# Side-chain substitutions in a minibinder against CCN family member 2

The target was the CTCK domain of CCN family member 2 from Bos taurus.

Target sequence: CIRTPKISKPIKFELSGCTSMKTYRAKFCGVCTDGRCCTPHRTTTLPVEFKCPDGEVMKKSMMFIKTCACHYNCP

Starting binder sequence: SAIERLASSQKLYYFLKQILIQFFASGNPEVEKIIERWRAGKARKEVIRAAFRFLKREFGSPELFDRFLSKYLDSPEERALFIEAFEEVKQ

This is the structural model for those sequences.
């Protein structure tokens, strides 16, 4: 499985008009060369703090992909 | 249609699933139901339609959705396909 290199640059997440207080590297699984699907294998879930326009801080648990693997069974 | 083209693309269909899992699944019953549908083997087009109904409510406009996509999907052609699907799906 090949990860997309550009997607791994550190960025602030933007959701629901709020922006994360830290930058994060978001990884996405790409493709396998043999036609199999490339899917998340190891993930970790971490709280992410967001600052909203009204000054409120919001925490949201987000899943981060660590590794990818190829599988034949591709639902 | 854009939905059919997404369903036919291994890369883009799995990218859509990863967006939902990484950004939207935690604490969101609607997204959890979408995840249950694909794990149950529902047709990809059905999963894609459900996903885009959610994304329309979440982002509200194709412009905001495109801004989000530009951070994670480098190809303008692939982003355009997602925007077409966004506009094609009825709420």
């Amino acid at each position: 499985c090949i990860r997309t290199p550009k997607i791994s640059k550190p960025i602030k997440f933007e959701l629901s008009g709020c922006t994360s207080m830290k930058t994060y590297r978001a990884k996405f699984c790409g493709v396998c060369t043999d036609g199999r699907c490339c899917t998340p294998h190891r993930t970790t879930t971490l709280p992410v703090e967001f600052k909203c326009p009204d000054g409120e801080v919001m925490k949201k648990s987000m899943m981060f992909i660590k590794t990818c693997a190829c599988h034949y069974n591709c639902p | 249609s854009a939905i059919e083209r997404l369903a036919s693309s291994q890369k883009l269909y799995y990218f859509l699933k990863q967006i939902l899992i990484q950004f939207f699944a935690s604490g969101n019953p609607e997204v959890e139901k979408i995840i249950e549908r694909w794990r149950a083997g529902k047709a990809r087009k059905e999963v894609i339609r459900a996903a885009f109904r959610f994304l329309k409510r979440e982002f509200g406009s194709p412009e905001l959705f495109d801004r989000f996509l530009s951070k994670y999907l480098d190809s303008p052609e692939e982003r355009a396909l997602f925007i077409e699907a966004f506009e094609e799906v009825k709420q």

All structures and effects on binding described here were computed, not measured.

## Around target Phe28

The first round tested Tyr72Met in binder helix 5, where the tyrosine lay against target Ile11, Ala26 and Phe28. The substitution seemed to leave predicted affinity intact, and the starting sequence remained the working design. Of those partners, methionine reached only Phe28, so the aromatic ring appeared dispensable, although small shifts elsewhere may have compensated.

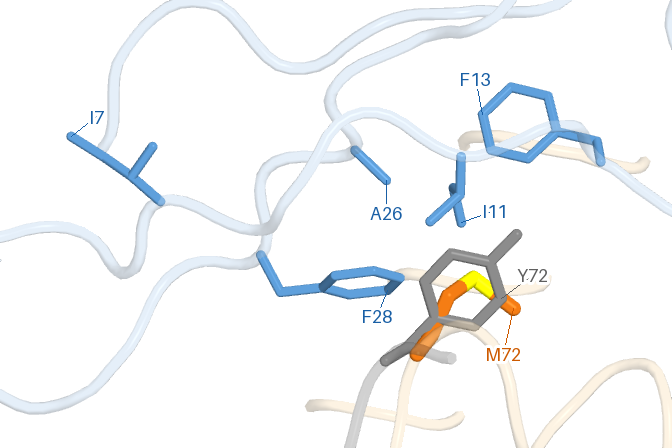
Tyr72Met, with the old side chain in gray, the new one in orange, and target Ile7, Ile11, Phe13, Ala26 and Phe28 in blue. Dashes in these pictures mark polar contacts in a single prediction; a bond that most other predictions lack is treated as absent in the text.

Round 2 tried Ile19Phe in helix 2, whose isoleucine only grazed target Phe28. With Ile19Phe, the binder was predicted to grip the target worse, and isoleucine stayed. The new ring did rest on Phe28, but binder Gln22 and Phe23 lost packing against target Met63 and Leu15, respectively. The added bulk may have improved one contact at its neighbors' expense.

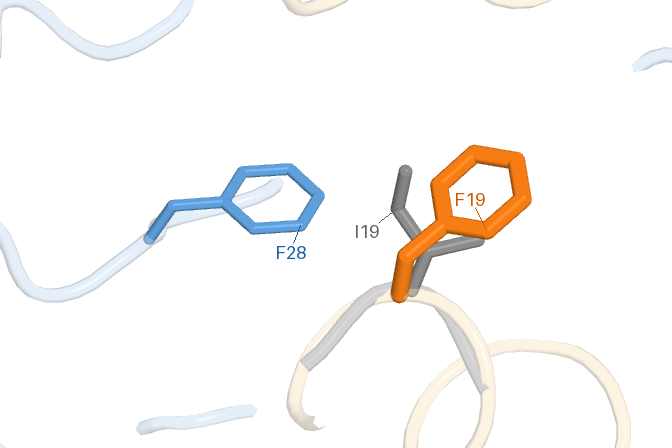
Ile19Phe beside target Phe28.

## The strand carrying target Met63

Round 3 made Ser26Pro in the loop after helix 2, where serine touched only target Ser61. Predicted affinity increased relative to the working design, and the substitution was carried forward. Proline kept Ser61 and also met target Thr45, Met62 and Met63. Its compact nonpolar ring probably suited these strand residues, and its restricted backbone may have steadied the loop.

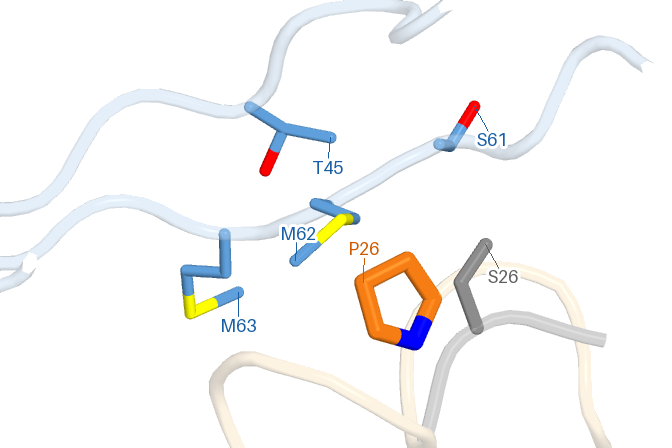
Ser26Pro with target Thr45, Ser61, Met62 and Met63.

In round 4, Ile21Met replaced a helix 2 residue that leaned on target Met63. It appeared to leave computed affinity unchanged and was not adopted. The longer, unbranched side chain spanned target Pro40 and Met63. Losses elsewhere, including the hydrogen bond from binder Gln22 to the backbone of target Ile65, may have offset that gain.

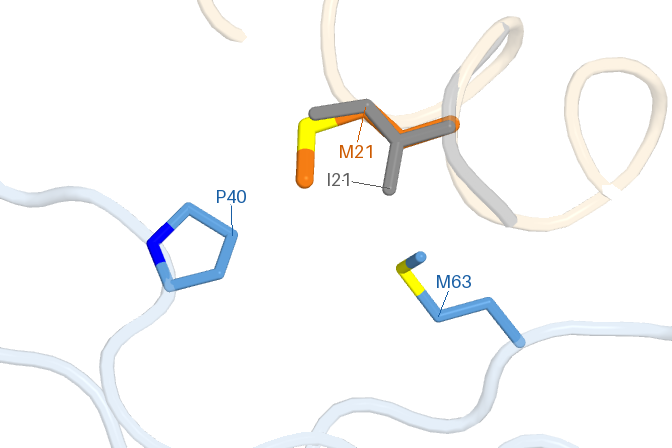
Ile21Met with target Pro40 and Met63.

## Target Glu14 and the wider binding face

Round 5 tested Lys71Gln in helix 5. The lysine lay along target Ile11 and Glu14 and formed a salt bridge with the latter. With glutamine, the binder's modelled grip was weaker, so lysine was retained. Glutamine kept both neighbors and hydrogen-bonded to the backbone of target Lys12 and Glu14, but these neutral bonds apparently did not make up for the lost charge pair and the looser seating of binder Phe23.

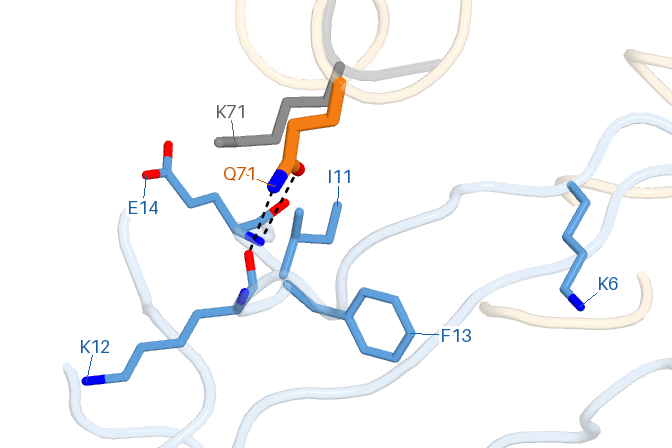
Lys71Gln with target Lys6, Ile11, Lys12, Phe13 and Glu14.

Round 6 combined Lys17Tyr/Pro26Tyr/Trp38Asn/Glu58Val. Binder Lys17 and Trp38 had brushed target Pro75, Pro26 had covered its strand patch, and Glu58 had hydrogen-bonded to target Ser16. Computed affinity decreased against the working design, and the set was dropped. Tyr26 missed target Met62, Val58 could bond to Ser16 only through its backbone, and binder Tyr14 slipped off target Cys74 and Pro75. Any of these could have contributed.

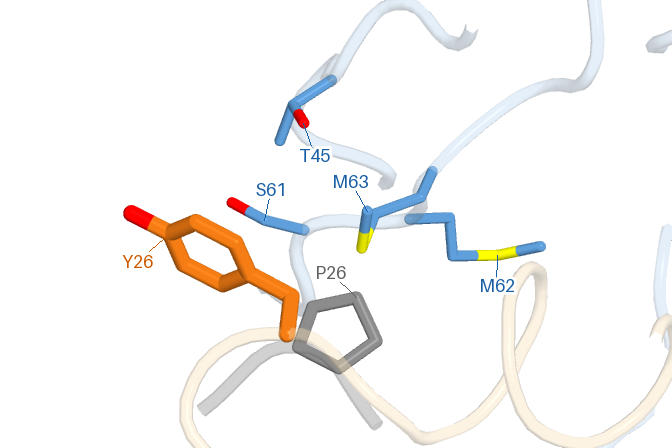
Pro26Tyr with target Thr45, Ser61, Met62 and Met63.

Round 7 introduced Tyr13Trp/Gln18Leu/Pro26Leu/Lys71Trp. Besides the loop proline and the salt-bridging lysine, this replaced Tyr13, at the edge of target Pro75, and Gln18, which sat among target Phe28, Cys29, Pro40 and Ile65 and bonded to the Cys29 backbone. The combination seemed to diminish predicted affinity sharply and was discarded. The binder could no longer be placed reliably on the target. Removing polar anchors together with the proline is a plausible cause, but no single substitution can be blamed.

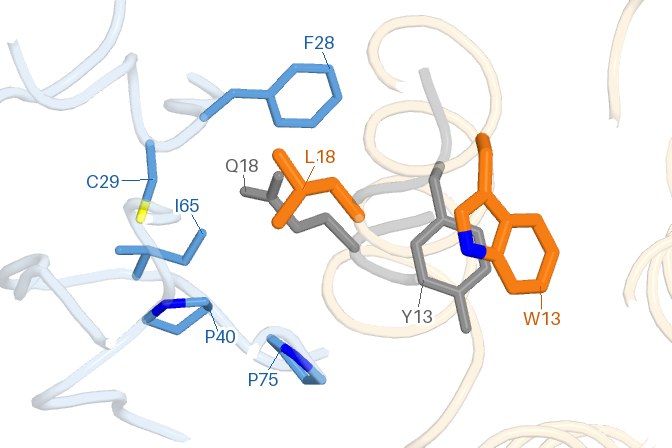
Gln18Leu and Tyr13Trp with target Phe28, Cys29, Pro40, Ile65 and Pro75.

## The target loops around Phe13 and Lys27

In round 8, Tyr72Phe removed the hydroxyl from the binder ring facing target Ile11, Ala26 and Phe28. The binder was predicted to hold the target about as well, and tyrosine stayed. Phenylalanine kept those partners and added target Phe13, while binder Tyr14 lost touch with target Cys74 and Pro75. Together with the methionine result, this suggested a patch that accepts various nonpolar side chains.

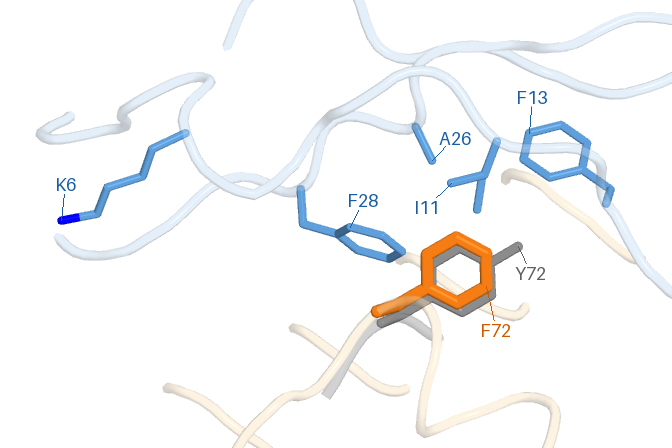
Tyr72Phe with target Lys6, Ile11, Phe13, Ala26 and Phe28.

Round 9 placed that substitution within Pro26Ala/Lys45Glu/Phe52Ile/Tyr72Phe. Binder Pro26 and Tyr72 had occupied their usual patches, whereas Lys45 and Phe52 in helix 4 had no lasting target partner. Modelled affinity fell below that of the working design, which was kept. Phe72 added target Ile7 and Phe13, but Ala26 reached only target Ser61, as serine had. Losing proline was a likely cause, though the helix 4 substitutions could have acted indirectly.

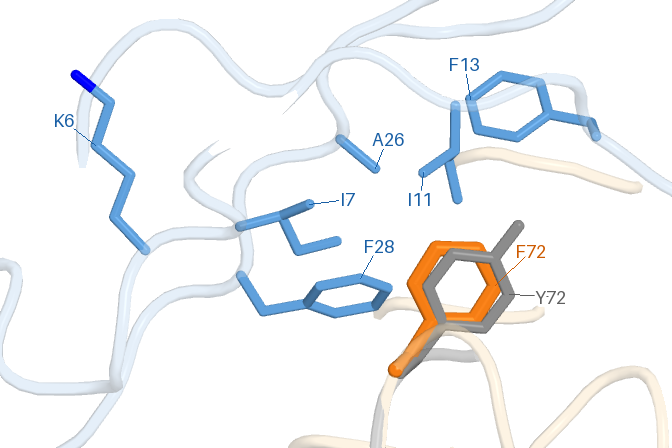
Tyr72Phe with target Lys6, Ile7, Ile11, Phe13, Ala26 and Phe28.

Round 10 tested Gln22Tyr in helix 2. The glutamine hydrogen-bonded to the backbone of target Lys27 and Ile65, nestled against Met63 and Ile65, and shared a main-chain hydrogen bond with Met63. Tyrosine appeared to cut predicted affinity greatly and was rejected. No dependable binding arrangement emerged, so one can only infer that a broad, rigid ring fitted poorly where a slender side chain had reached the target backbone.

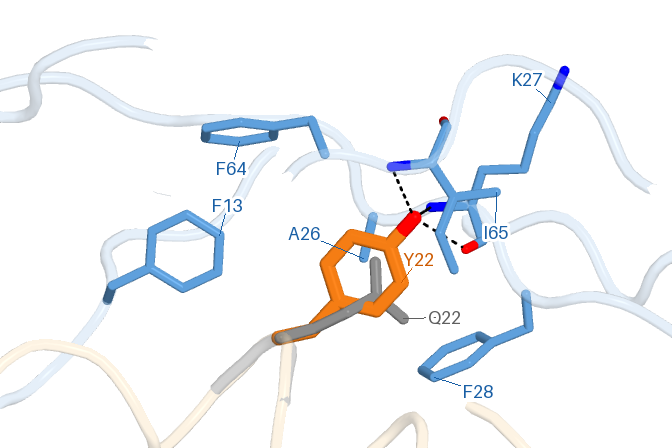
Gln22Tyr, with the old binder overlaid on the new pose, near target Phe13, Ala26, Lys27, Phe28, Phe64 and Ile65.

Round 11 made Phe68Tyr in helix 5, where the ring rested on target Leu15. With the added hydroxyl, the binder was expected to grip less well, and phenylalanine remained. Tyrosine still met Leu15 and no contact was lost, so the contacts did not explain the decline.

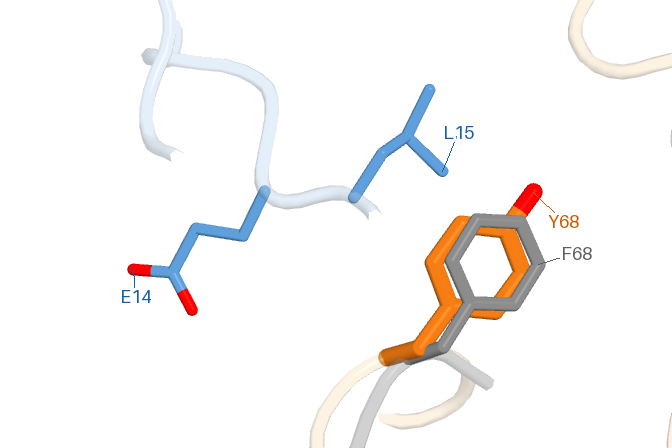
Phe68Tyr with target Glu14 and Leu15.

## From the target's C-terminus across to Leu15

Round 12 tried Arg44Trp in helix 4, whose arginine just skimmed target Cys74. Predicted affinity was maintained, and the working design did not change. Tryptophan found no stable partner, and contacts elsewhere were both gained and lost. The position probably contributed little in this design.

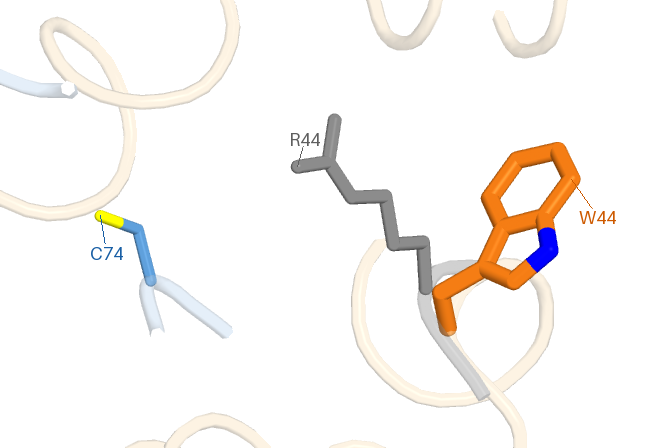
Arg44Trp near target Cys74.

Round 13 combined Lys17Ile/Gln22Lys/Lys45Glu/Lys71Gln. Binder Lys17 had scarcely reached target Pro75 and Lys45 had no regular partner, while Gln22 held its bonds to the target backbone and Lys71 paired with target Glu14. The set seemed to enhance predicted affinity, and all four substitutions entered the working design.

Lys22 preserved the bonds to target Lys27 and Met63 and lay against Phe28 and Ile65; like glutamine, lysine offers a flexible stem with a hydrogen-bond donor at its tip. Gln71 bonded to the backbone of target Lys12 and Glu14, while Ile17 and Glu45 made no persistent contact. Elsewhere, binder Trp38 settled onto target Thr39 and Pro75, and binder Arg44 bonded to the Pro75 backbone. The gain belonged to the group, even though Lys71Gln alone had been unfavorable.

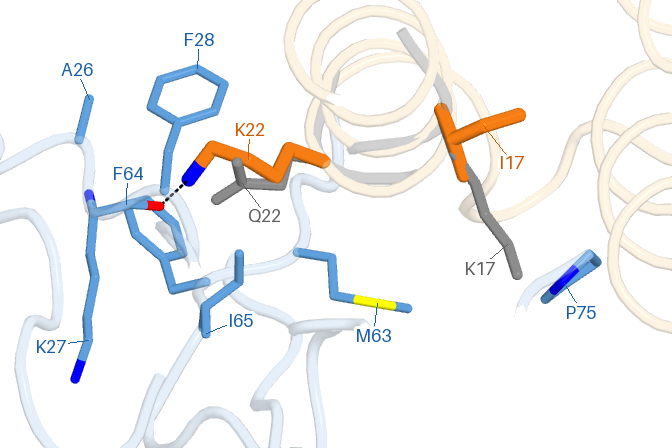
Gln22Lys and Lys17Ile with target Ala26, Lys27, Phe28, Met63, Phe64, Ile65 and Pro75.

Round 14 tested Gln10Lys/Lys22Gln/Gln71Lys/Tyr72Phe. This reversed two of those substitutions, altered the ring facing target Phe28, and replaced Gln10, which lightly touched target Cys37 and Cys74. The binder's computed grip was about the same, and the set was not taken up. Lys10 met target Cys37 and bonded to the Gly35 backbone, Gln22 regained its bond to target Ile65, Lys71 restored the salt bridge, and Phe72 added target Phe13. The result cautioned against crediting the previous gain to Lys22 alone.

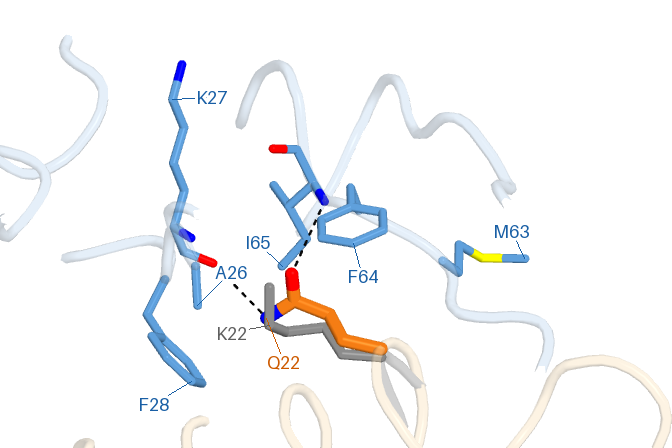
Lys22Gln with target Ala26, Lys27, Phe28, Met63, Phe64 and Ile65.

Round 15 repeated Phe68Tyr, with the phenylalanine still against target Leu15. Modelled affinity held level with the working design, and phenylalanine was kept. Tyrosine again touched Leu15, and now the backbones of binder Ser70 and Gln71 bonded to target Lys6. These bonds may have absorbed whatever cost the hydroxyl carried in round 11.

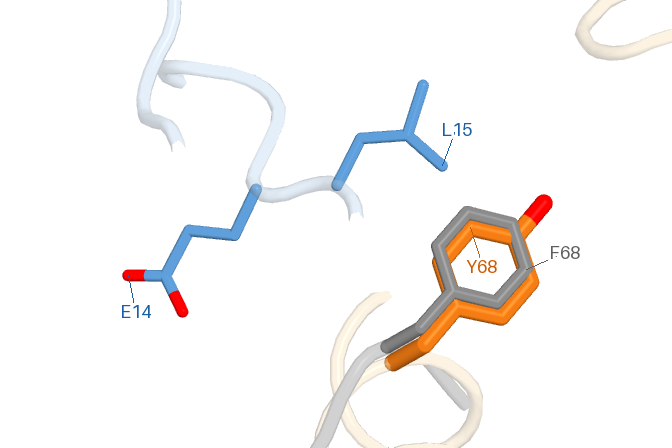
Phe68Tyr beside target Glu14 and Leu15.

## Along binder helix 2

Round 16 made Gln10Met/Tyr14Phe/Ile21Leu/Phe24Asp. Gln10 had sat at the fringe of target Cys37, and Tyr14 had covered target Cys37 and Thr39 while bonding to the Pro75 backbone. Ile21 and Phe24 had touched target Met63 and Leu15, respectively. The set seemed to preserve predicted affinity and was not retained. Met10 engaged Cys37, Phe14 traded the hydrogen bond for packing against target Cys74 and Pro75, Leu21 shifted to target Pro40, and Asp24 lost Leu15. The new nonpolar contacts may have balanced the losses.

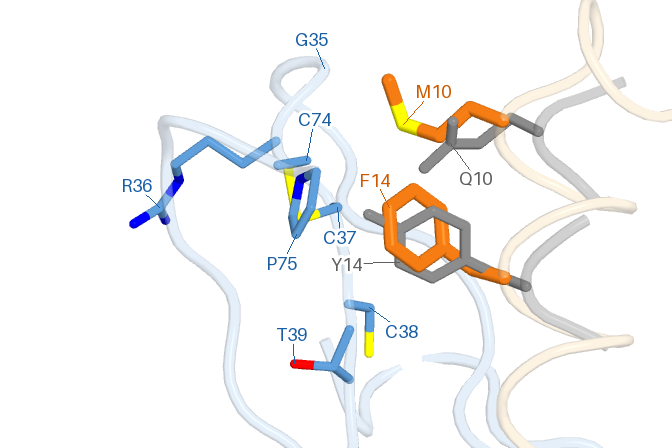
Tyr14Phe and Gln10Met with target Gly35 through Thr39, Cys74 and Pro75.

Round 17 tried Tyr14Trp/Lys22Leu/Phe23Ile/Trp38Ile. Binder Tyr14 and Trp38 had both engaged target Thr39 and Pro75, Lys22 had bonded to target Lys27, and Phe23 had lain against target Phe13 and Met62. With these substitutions, the binder was predicted to grip far worse, and they were discarded. Trp14 made broad contact, but Leu22 could not donate the bond to Lys27, Ile23 exchanged Phe13 for target Leu15, and Ile38 lost Thr39. Losing a polar anchor along with aromatic packing probably mattered, though the individual effects were not separated.

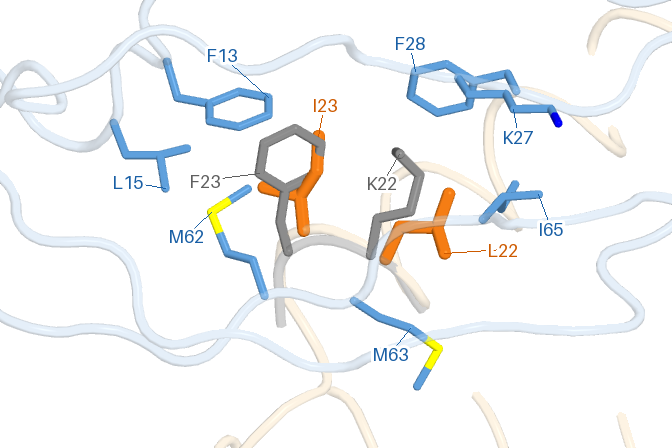
Lys22Leu and Phe23Ile with target Phe13, Leu15, Lys27, Phe28, Met62, Met63 and Ile65.

Round 18 returned to Ile21Met, with the isoleucine still resting on target Met63. Computed affinity rose above that of the working design, and methionine was adopted. As in round 4, it bridged target Pro40 and Met63, but this time neighboring binder Lys22 also gained contact with Met63, whereas Gln22 had lost a hydrogen bond. The changed surroundings may explain why a once neutral substitution now helped.

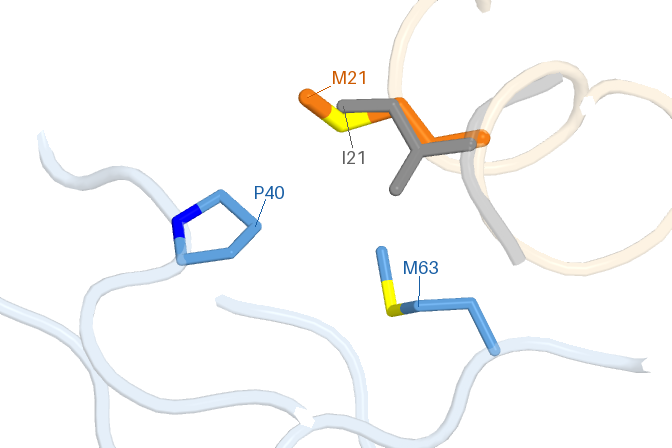
Ile21Met beside target Pro40 and Met63.

## The interface as a whole

The best design carried Lys17Ile/Ile21Met/Gln22Lys/Ser26Pro/Lys45Glu/Lys71Gln. It was predicted to bind far better than the starting sequence, with a confidently modelled interface.

Its sequence: SAIERLASSQKLYYFLIQILMKFFAPGNPEVEKIIERWRAGKAREEVIRAAFRFLKREFGSPELFDRFLSQYLDSPEERALFIEAFEEVKQ

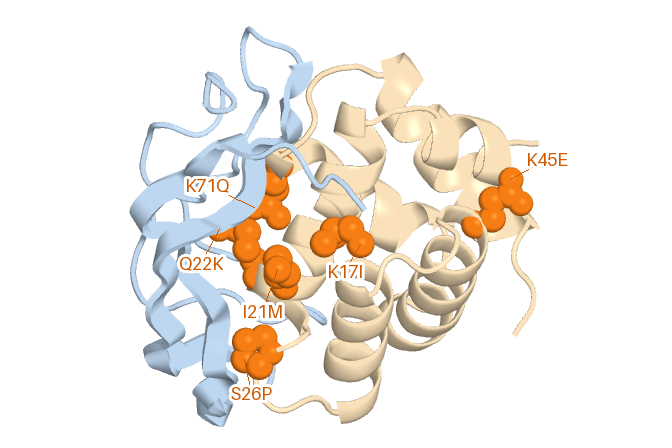
The whole final complex, with the target in pale blue, the binder in pale orange, and side chains that differ from the start as orange spheres.

The predictions favored an interface carried by binder helix 2, mixing nonpolar packing with hydrogen bonds to the target's backbone. Binder Gln18 and a slender donor at position 22, lysine or glutamine, supplied bonds to target Cys29 and Lys27. Around them, binder Phe15 and Ile19 covered target Phe28, Phe23 met target Phe13, Leu15 and Met62, and an aromatic ring at position 14 lay over target Cys37 and Thr39, with binder Trp38 nearby. The clearest individual preferences were proline at 26, against the target's strands, and, in the later design, methionine at 21, against target Pro40 and Met63.

In helix 5, the predictions allowed tyrosine, phenylalanine or methionine at 72, while phenylalanine was the safer choice at 68. They disfavored aromatic bulk at 19 and especially at 22, as well as giving up the salt bridge to target Glu14 with no accompanying change. Combinations that removed Pro26, or put leucine in place of the polar side chain at 18 or 22, were also predicted to weaken binding.